# Mutations in a 90-Residue Minibinder Against a Tsukamurella DUF4279 Domain-Containing Protein

The target was a DUF4279 domain-containing protein from Tsukamurella; the sequence used may be one domain of it.

Target sequence: MPLIHRAVASLQLSGLALDPSAITRTLGTSPTLSYARGDLVPAGRGTRTARFGLWSLAVEDTEPADIDTQVTRLLTGLPTDLGVWRELSDQYTLRLFCGWFLQGGNEGVTLSPTTLASLGARGIALDLDIYSAPYRFDDSV

Starting binder sequence: DEERLYEIEAVVEVGGETFSRTETAPFRDPDSAASAGLMLAFAALDSDSDDDSDDWKARVRVRDLDTGESVLYLFSYSEEDDLIRVPKFR

The two are predicted to dock like this:
Amino acid sequence: MPLIHRAVASLQLSGLALDPSAITRTLGTSPTLSYARGDLVPAGRGTRTARFGLWSLAVEDTEPADIDTQVTRLLTGLPTDLGVWRELSDQYTLRLFCGWFLQGGNEGVTLSPTTLASLGARGIALDLDIYSAPYRFDDSV
Amino acid sequence: DEERLYEIEAVVEVGGETFSRTETAPFRDPDSAASAGLMLAFAALDSDSDDDSDDWKARVRVRDLDTGESVLYLFSYSEEDDLIRVPKFR
Repeated sequence: MPLIHRAVASLQLSGLALDPSAITRTLGTSPTLSYARGDLVPAGRGTRTARFGLWSLAVEDTEPADIDTQVTRLLTGLPTDLGVWRELSDQYTLRLFCGWFLQGGNEGVTLSPTTLASLGARGIALDLDIYSAPYRFDDSV
Repeated sequence: DEERLYEIEAVVEVGGETFSRTETAPFRDPDSAASAGLMLAFAALDSDSDDDSDDWKARVRVRDLDTGESVLYLFSYSEEDDLIRVPKFR
């Protein structure tokens, strides 16, 4: 079975009381995108006040998919103290968003036991969005 | 503290309609440029829509004008999850 053609990943924290600046200080890393509840965010064709706070950090894609490398790169820059992660997961929803882009009919990827244990120990859920082939990245407008 | 000049091309899809915007501006890094480009593209949309769905997708390409290096961001929002997702591509 061939490997999934391409994978993207981002760590997302969300919650009603999430303060993005506090998350940035706790994790020691600036996010790709963040907002607090009540901030104006895109919704439909306009804007809406955010119903939840979000702190999101994207890691570089892999081609072919290599989720273990993505998780390693992500966690290397973040705190290793599991007490920090327990406190975060007690207050917020923690997810690793994964986008998996297939080019063929049957493609797969393996997550190692170490990767799965690392996510589980931190209370990080795996959230998958799988794109069937063919997927296009071109900028046709 | 040093800003670099980026070309930002955003393509937004809402309710089956597609909108595009291109901007050139200075930012500290490509993540900052992408987030700003997303917000600018949405600021240009007509807010008087009768759409029943809050769902949207956006493709934001950020190109460093000195190095030519390009990064693609796929932002998406679903009302079901009520979160903006940010996949990043090199």

The starting design was a 90-residue minibinder with one helix and five strands. Its modelled placement on the target was not dependable, so no contact could be assigned to any of its residues. No laboratory measurements were made: the structures and the binding outcomes alike are computational predictions. Each design below mutated the running best, which was replaced only when a variant was predicted to bind better.

## 1. Leu45Ile/Asp54Asn/Val86Phe

Leu45 lay near the end of the binder's helix, Asp54 in the loop that follows, and Val86 in strand 5. What they touched on the target was unknown. The mutations reshaped one aliphatic side chain, removed a negative charge and replaced a compact valine with a bulky aromatic ring.

Introducing Leu45Ile/Asp54Asn/Val86Phe gave a predicted decline in binding, and the starting design was kept. The variant had no reliable placement either, so the contacts do not explain the result, and the three mutations cannot be separated.

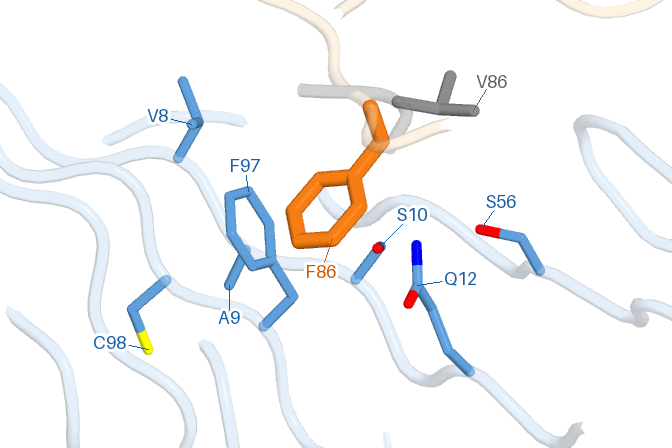
Close-up of Val86Phe, with the old side chain in gray, the new one in orange and target residues, including Val8, Phe97 and Cys98, in blue. Dashes in these pictures mark polar contacts in a single prediction; a bond that most other predictions lack is treated as absent in the text.

## 2. Phe19Leu

Phe19 sat in strand 2 of the binder, with its target contacts still undetermined. Leucine kept the side chain hydrophobic but removed the aromatic ring.

The Phe19Leu variant was expected to show weaker binding than the running best, which remained the starting design. No trustworthy contacts emerged for Leu19. The loss of aromatic surface may have mattered, though the model could not show where.

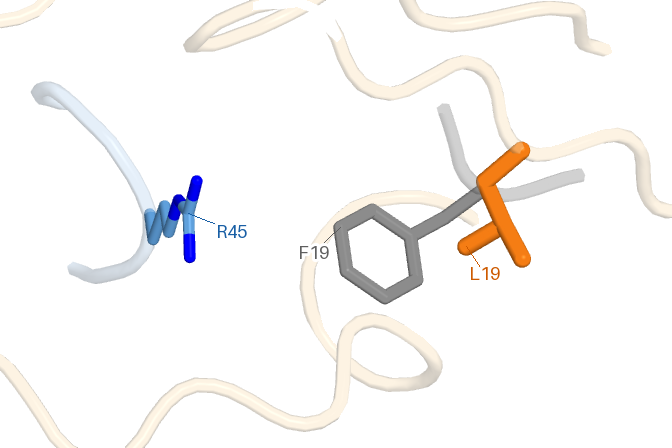
Close-up of Phe19Leu, with target Arg45 drawn.

## 3. Asp46Lys

Asp46 began the loop after the helix, and its partners on the target were likewise unresolved. Lysine reversed the charge at this position, from negative to positive, on a longer side chain.

In the Asp46Lys variant, recognition of the target was predicted to be poorer than in the running best, and the mutation was not carried forward. Lys46 could not be placed reliably. A charge reversal would be harmful beside a basic patch, but no contact was available here to test that idea.

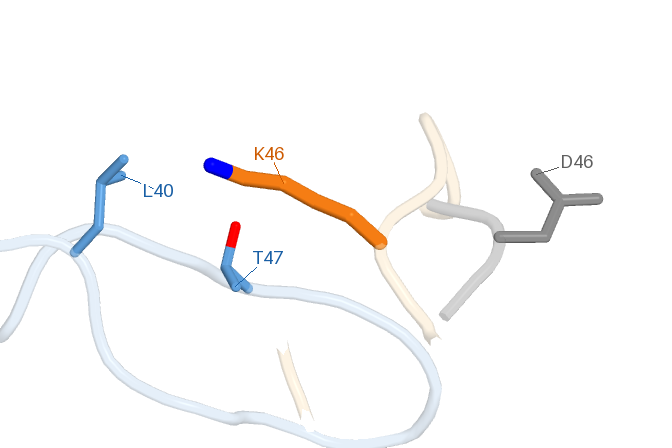
Close-up of Asp46Lys, with the old binder laid onto the new pose and target residues Leu40 and Thr47 drawn.

## 4. Phe19Asp/Leu83Val/Phe89Trp

This design returned to Phe19 in strand 2 and added two mutations in strand 5. Aspartate put a charge where the phenylalanine had been, valine shortened Leu83, and tryptophan enlarged the aromatic Phe89. None of the three original residues had an established target contact.

Introduced into this binder, Phe19Asp/Leu83Val/Phe89Trp was a predicted setback for binding, so the starting design stayed in place. The new residues had no dependable contacts, and the decline cannot be assigned to any one of them.

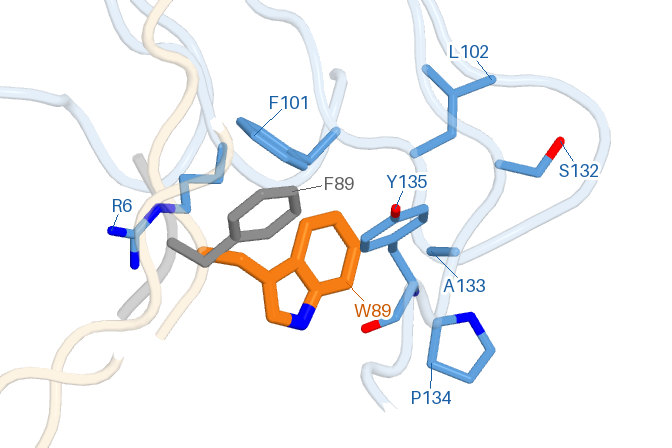
Close-up of Phe89Trp, with the old binder laid onto the new pose and target residues including Arg6, Phe101 and Tyr135 drawn.

## 5. Lys88Met

Lys88 lay near the end of strand 5, its surroundings on the target unknown. Methionine retained a long, flexible side chain but removed the positive charge.

Introducing Lys88Met gave a predicted decline in binding, and Lys88 was retained. Met88 had no assignable partner. Loss of the charge is one possible cause, but the model offered no contact to support it.

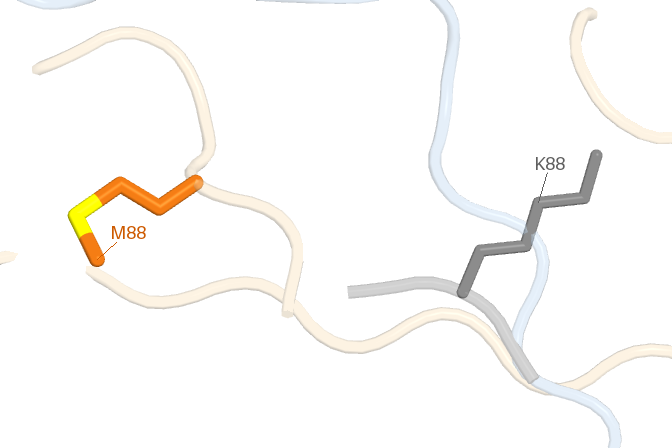
Close-up of Lys88Met, with the old binder laid onto the new pose and no target residue close enough to be drawn.

## 6. Glu9Thr

Glu9 was in strand 1, and its target contacts had not been resolved. Threonine replaced a long, negatively charged side chain with a short, uncharged one that carries both a methyl and a hydroxyl group.

The Glu9Thr variant was expected to show stronger binding than the running best, and it took over that role. The binder now had a usable modelled placement, with Thr9 resting against target Val141. A small, neutral side chain probably suits this nonpolar neighbor better than a charged one.

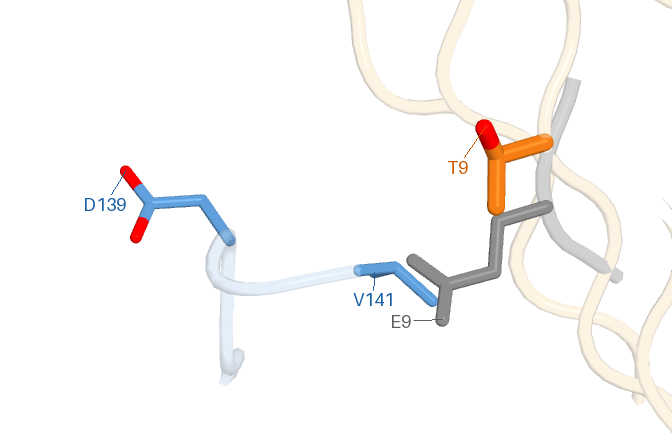
Close-up of Glu9Thr, with target residues Asp139 and Val141 drawn.

## 7. Lys88Arg

With contacts now visible, Lys88 in strand 5 was seen to lie against target Ala58, while its backbone paired by hydrogen bonding with the backbone of target Asp61. Arginine preserved the positive charge but changed the size and shape of the side chain.

In the Lys88Arg variant, recognition of the target was predicted to be poorer than in the running best, so the Glu9Thr design was kept. The dependable placement was lost, leaving no contacts for Arg88. Since the charge was conserved, the bulkier end group may have fitted less well.

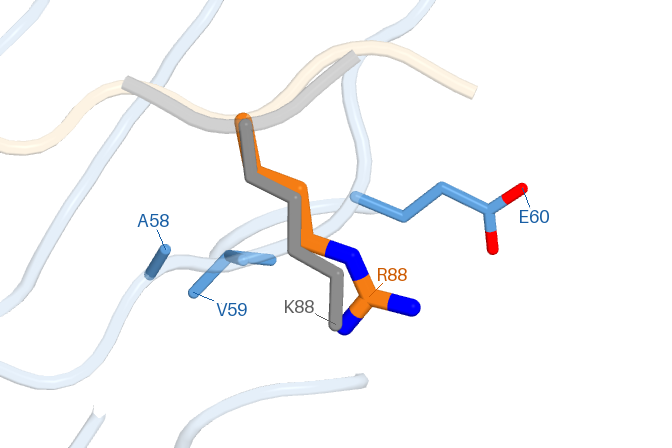
Close-up of Lys88Arg, with target residues Ala58, Val59 and Glu60 drawn.

## 8. Glu17Ala/Asp46Lys/Asp82Ile

All three original residues were acidic and faced basic parts of the target. Glu17 in strand 2 formed a salt bridge with target Arg45, and Asp46 in the loop made slight contact with the same arginine. Asp82 in strand 5 formed a salt bridge with target Arg51 and lay against Phe52.

Introduced into this binder, Glu17Ala/Asp46Lys/Asp82Ile was a large predicted setback for binding, and none of it was carried forward. The variant had no reliable placement. Removing three negative charges that faced arginines is the likely cause, although the share of each mutation is unknown.

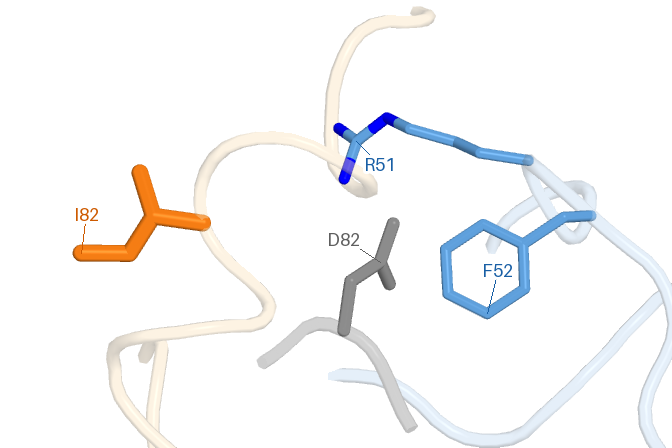
Close-up of Asp82Ile, with the variant laid onto the earlier design's pose and target residues Arg51 and Phe52 drawn.

## 9. Val11Gln

Val11, in strand 1, rested against target Val141. Glutamine exchanged this small hydrophobic side chain for a longer polar one.

Introducing Val11Gln gave no clear predicted shift in binding, and the running best kept Val11. Gln11 still lay against Val141, and binder Arg59 gained a hydrogen bond to the backbone of target Asp138. The retained contact may explain why the change in polarity cost little.

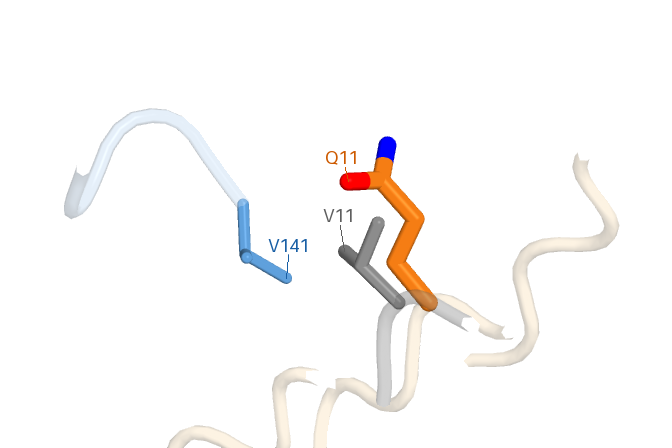
Close-up of Val11Gln, with target Val141 drawn.

## 10. Asp52Asn/Arg59Tyr/Arg85Asn

Asp52, in the loop after the helix, had no steady target contact in this running best. Arg59 in strand 3 made only slight contact with target Asp138. Arg85 in strand 5 was more engaged, lying against target Phe97 and forming a salt bridge with Asp127.

The Asp52Asn/Arg59Tyr/Arg85Asn variant was expected to show far weaker binding than the running best, which was unchanged. The placement became unreliable. Asn85 could not replace the lost salt bridge, a plausible contributor, but the three mutations were not tested apart.

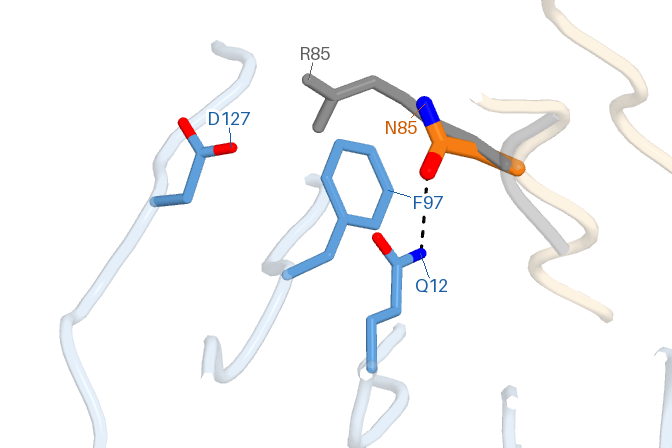
Close-up of Arg85Asn, with target residues Gln12, Phe97 and Asp127 drawn.

## 11. Val86Ala

Val86, in strand 5, packed against target Thr32 and Leu33. Alanine kept the position nonpolar but removed most of the side chain.

In the Val86Ala variant, recognition of the target was predicted to be poorer than in the running best, and valine was retained. No dependable contacts remained for Ala86. The smaller side chain probably filled the space beside Thr32 and Leu33 less well.

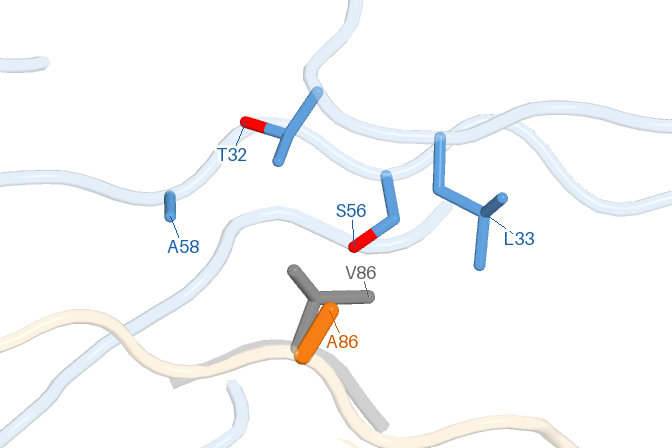
Close-up of Val86Ala, with target residues Thr32, Leu33, Ser56 and Ala58 drawn.

## 12. Met39Leu/Glu79Ala/Pro87Phe

Met39, on the helix, packed against target Pro42. Glu79, in a loop, had no steady target contact, and Pro87 in strand 5 lay against target Val8. The mutations gave a branched aliphatic side chain, a small neutral one and a large aromatic ring, respectively.

Introduced into this binder, Met39Leu/Glu79Ala/Pro87Phe was a large predicted improvement for binding. All three mutations joined Glu9Thr in the running best. Leu39 reached target Val41 as well as Pro42, and Phe87 packed against Val8, Ala9, Phe97, Cys98 and Gly99. Ala79 remained without a steady contact. Elsewhere, binder Leu38 gained contact with Pro42, and binder Phe42 with Ala43 and Gly44, while some contacts of Phe19, Asp54 and Trp56 were lost. Added hydrophobic surface probably helped, but the gain belongs to the set.

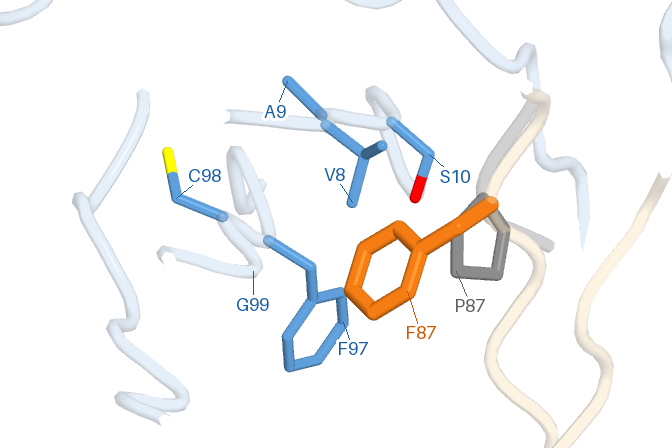
Close-up of Pro87Phe, with target residues including Val8, Ala9, Phe97, Cys98 and Gly99 drawn.

## 13. Asp82Glu

In the new running best, Asp82 in strand 5 formed salt bridges with target Arg48 and Arg51 and lay against Phe52. Glutamate preserved the negative charge on a side chain one carbon longer.

Introducing Asp82Glu gave a predicted decline in binding, so Asp82 stayed. Glu82 kept its salt bridge to Arg51 but lost the one to Arg48 and the contact with Phe52. Binder Phe42 also lost contact with target Ala43 and Gly44. The shorter acid seems to suit this site better, so charge alone was probably not enough.

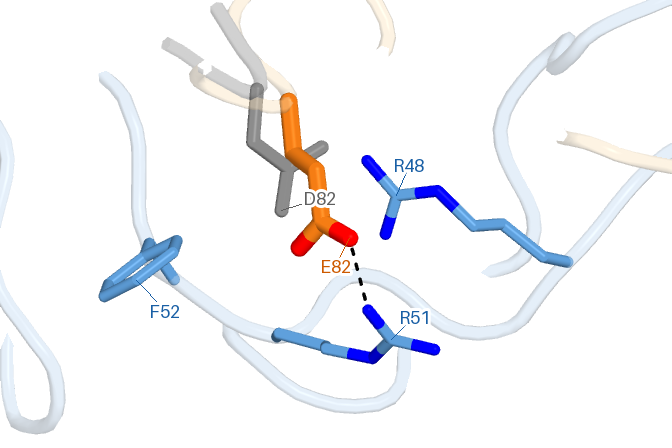
Close-up of Asp82Glu, with target residues Arg48, Arg51 and Phe52 drawn.

## 14. Val11Ile/Asp52Tyr/Arg59Ile

Val11 in strand 1 touched target Val141. Asp52 in the loop made a hydrogen bond to target Arg48 through its own backbone, and Arg59 in strand 3 packed against the aromatic rings of target Tyr135 and Phe137.

The Val11Ile/Asp52Tyr/Arg59Ile variant was expected to show weaker binding than the running best, and none of the mutations was kept. Ile11 had only slight contact with Val141, Tyr52 moved against target Ala43, and Ile59 met Val141 instead of the two aromatic residues. Losing the arginine's contact with those rings may have contributed, but the effects remain combined.

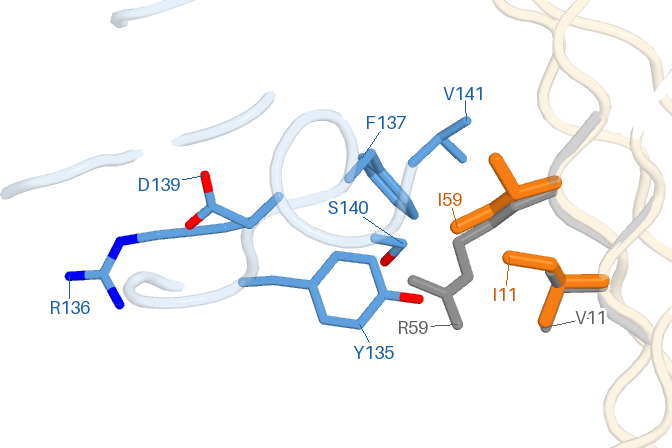
Close-up of Arg59Ile and Val11Ile, with target residues including Tyr135, Phe137 and Val141 drawn.

## 15. Asp82Tyr

Here Asp82, with its salt bridges to target Arg48 and Arg51 and its contact with Phe52, was replaced by a large aromatic residue without a negative charge.

In the Asp82Tyr variant, recognition of the target was predicted to be poorer than in the running best, which again kept aspartate. Tyr82 packed against Arg51 but formed no salt bridge. Binder Asp52 gained a salt bridge with Arg51, yet this did not make up for the change. Loss of the negative charge at position 82 is the likely reason.

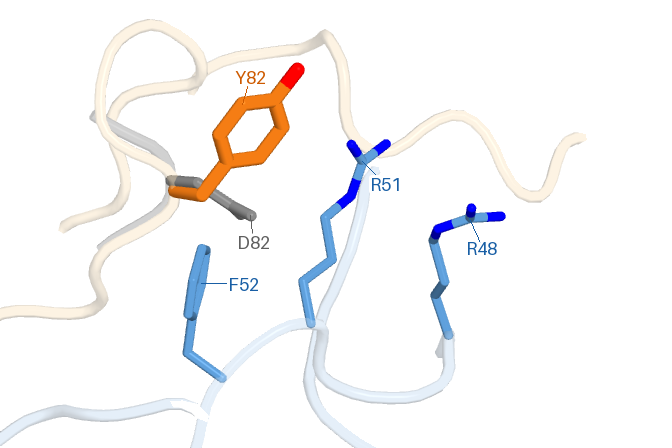
Close-up of Asp82Tyr, with target residues Arg48, Arg51 and Phe52 drawn.

## 16. Arg61Tyr

Arg61, in strand 3, packed against target Val141, and its side chain made a hydrogen bond to that residue's backbone. Tyrosine removed the positive charge but offered an aromatic surface.

Introduced into this binder, Arg61Tyr was a roughly neutral predicted change for binding, and the running best retained Arg61. Tyr61 still packed against Val141 but lost the hydrogen bond. Contacts from binder Arg59 and Leu74 to target Tyr135 were also lost, as was that from Arg59 to Phe137. The preserved packing may have offset part of this, though the contacts do not fully explain the even result.

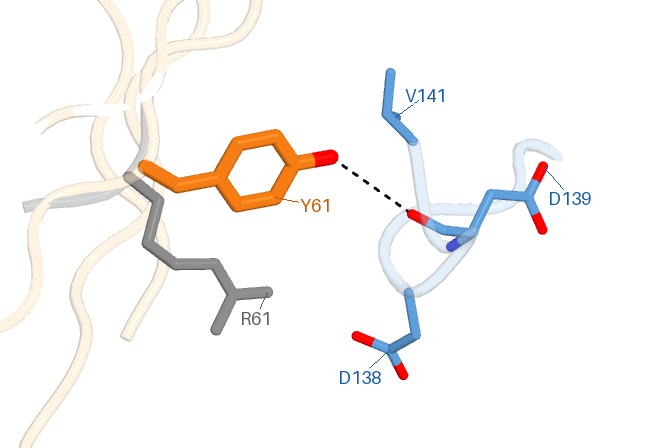
Close-up of Arg61Tyr, with target residues Asp138, Asp139 and Val141 drawn.

## 17. Phe42Met/Tyr73Ala/Leu74Asp

Phe42, on the helix, packed against target Pro42, Ala43, Gly44 and Gly46. In strand 4, Tyr73 lay against target Thr32 and Leu74 against target Tyr135. The mutations removed two aromatic rings and put a charge in place of a hydrophobic side chain.

Introducing Phe42Met/Tyr73Ala/Leu74Asp gave a large predicted decline in binding, and the running best was unchanged. Met42 touched only Pro42, Ala73 had no steady contact, and Asp74 made a hydrogen bond to Tyr135. Reduced hydrophobic and aromatic packing probably weakened the interface, with no way to rank the three losses.

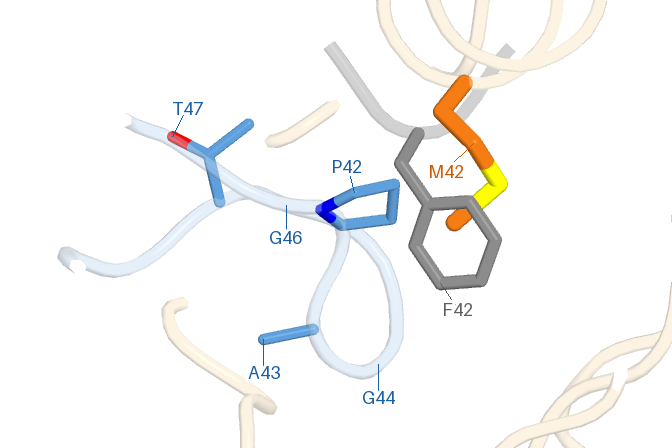
Close-up of Phe42Met, with target residues Pro42, Ala43, Gly44, Gly46 and Thr47 drawn.

## 18. Asp52Glu

Asp52, in the loop after the helix, contributed a hydrogen bond from its backbone to target Arg48. Glutamate kept the negative charge and lengthened the side chain.

The Asp52Glu variant was expected to show binding about on par with the running best, and Asp52 was retained. Glu52 packed against Arg48 in place of the backbone hydrogen bond. Keeping an acid beside this arginine may explain the small effect.

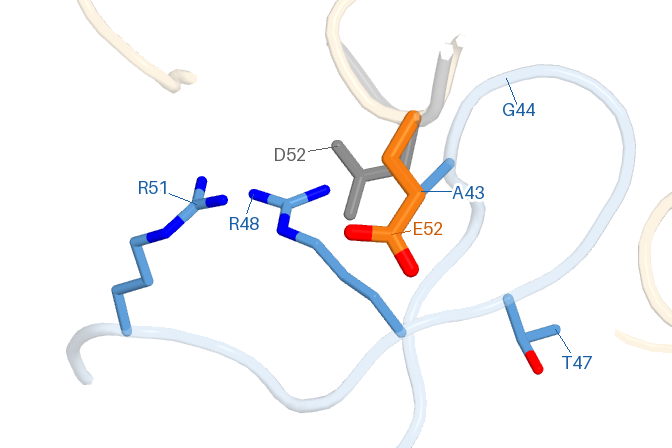
Close-up of Asp52Glu, with target residues including Ala43, Gly44, Arg48 and Arg51 drawn.

## Final design

The overall best was the design carrying Glu9Thr, Met39Leu, Glu79Ala and Pro87Phe. It was predicted to bind far better than the starting design, with a dependable modelled interface.

Final binder sequence: DEERLYEITAVVEVGGETFSRTETAPFRDPDSAASAGLLLAFAALDSDSDDDSDDWKARVRVRDLDTGESVLYLFSYSAEDDLIRVFKFR

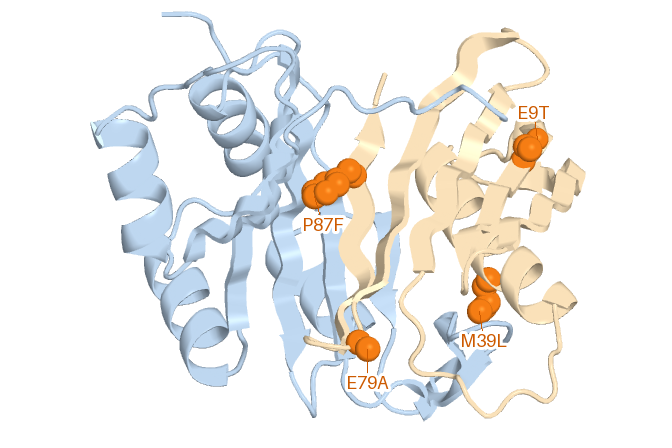
The whole final complex, with the target in pale blue, the binder in pale orange and the side chains that differ from the start as orange spheres.

## What this target wants from a binder

The predictions favor acidic binder residues facing the target's arginines at 45, 48 and 51. Position 82 gave the clearest evidence: aspartate was preferred to both glutamate and tyrosine, tested singly, so size matters there as well as charge. Glu17 and Asp54 form salt bridges with Arg45 in the final model, but their mutations were tested only in combinations. Lysine at position 46 was unfavorable, alone and in a combination. Position 52 tolerated glutamate; its other replacements came with companion mutations.

Hydrophobic side chains are favored along the helix and strand 5. Leu39 and Phe42 meet the target's segment from Val41 to Gly46, and Phe87 covers Val8, Ala9 and Phe97 to Gly99. Support for these choices comes from combined mutations. At position 86, valine was preferred to alanine; phenylalanine also fared worse, but alongside other changes. Phe19 was preferred to leucine, although it has no steady target contact in the final model.

Basic residues have their own places. Lys88 was preferred to both methionine and arginine. Arg85 pairs with target Asp129 in the final model, and Arg59 packs against Tyr135 and Phe137, but evidence for keeping either is shared with other mutations. Near target Val141, a small neutral threonine at position 9 was favored over glutamate, while positions 11 and 61 accepted glutamine and tyrosine, respectively, with little predicted effect.

On these predictions, the changes to avoid are removing or reversing the acids that face the arginines, and trimming the hydrophobic contacts of strand 5. Stripping packing from the helix and strand 4 together also looks costly.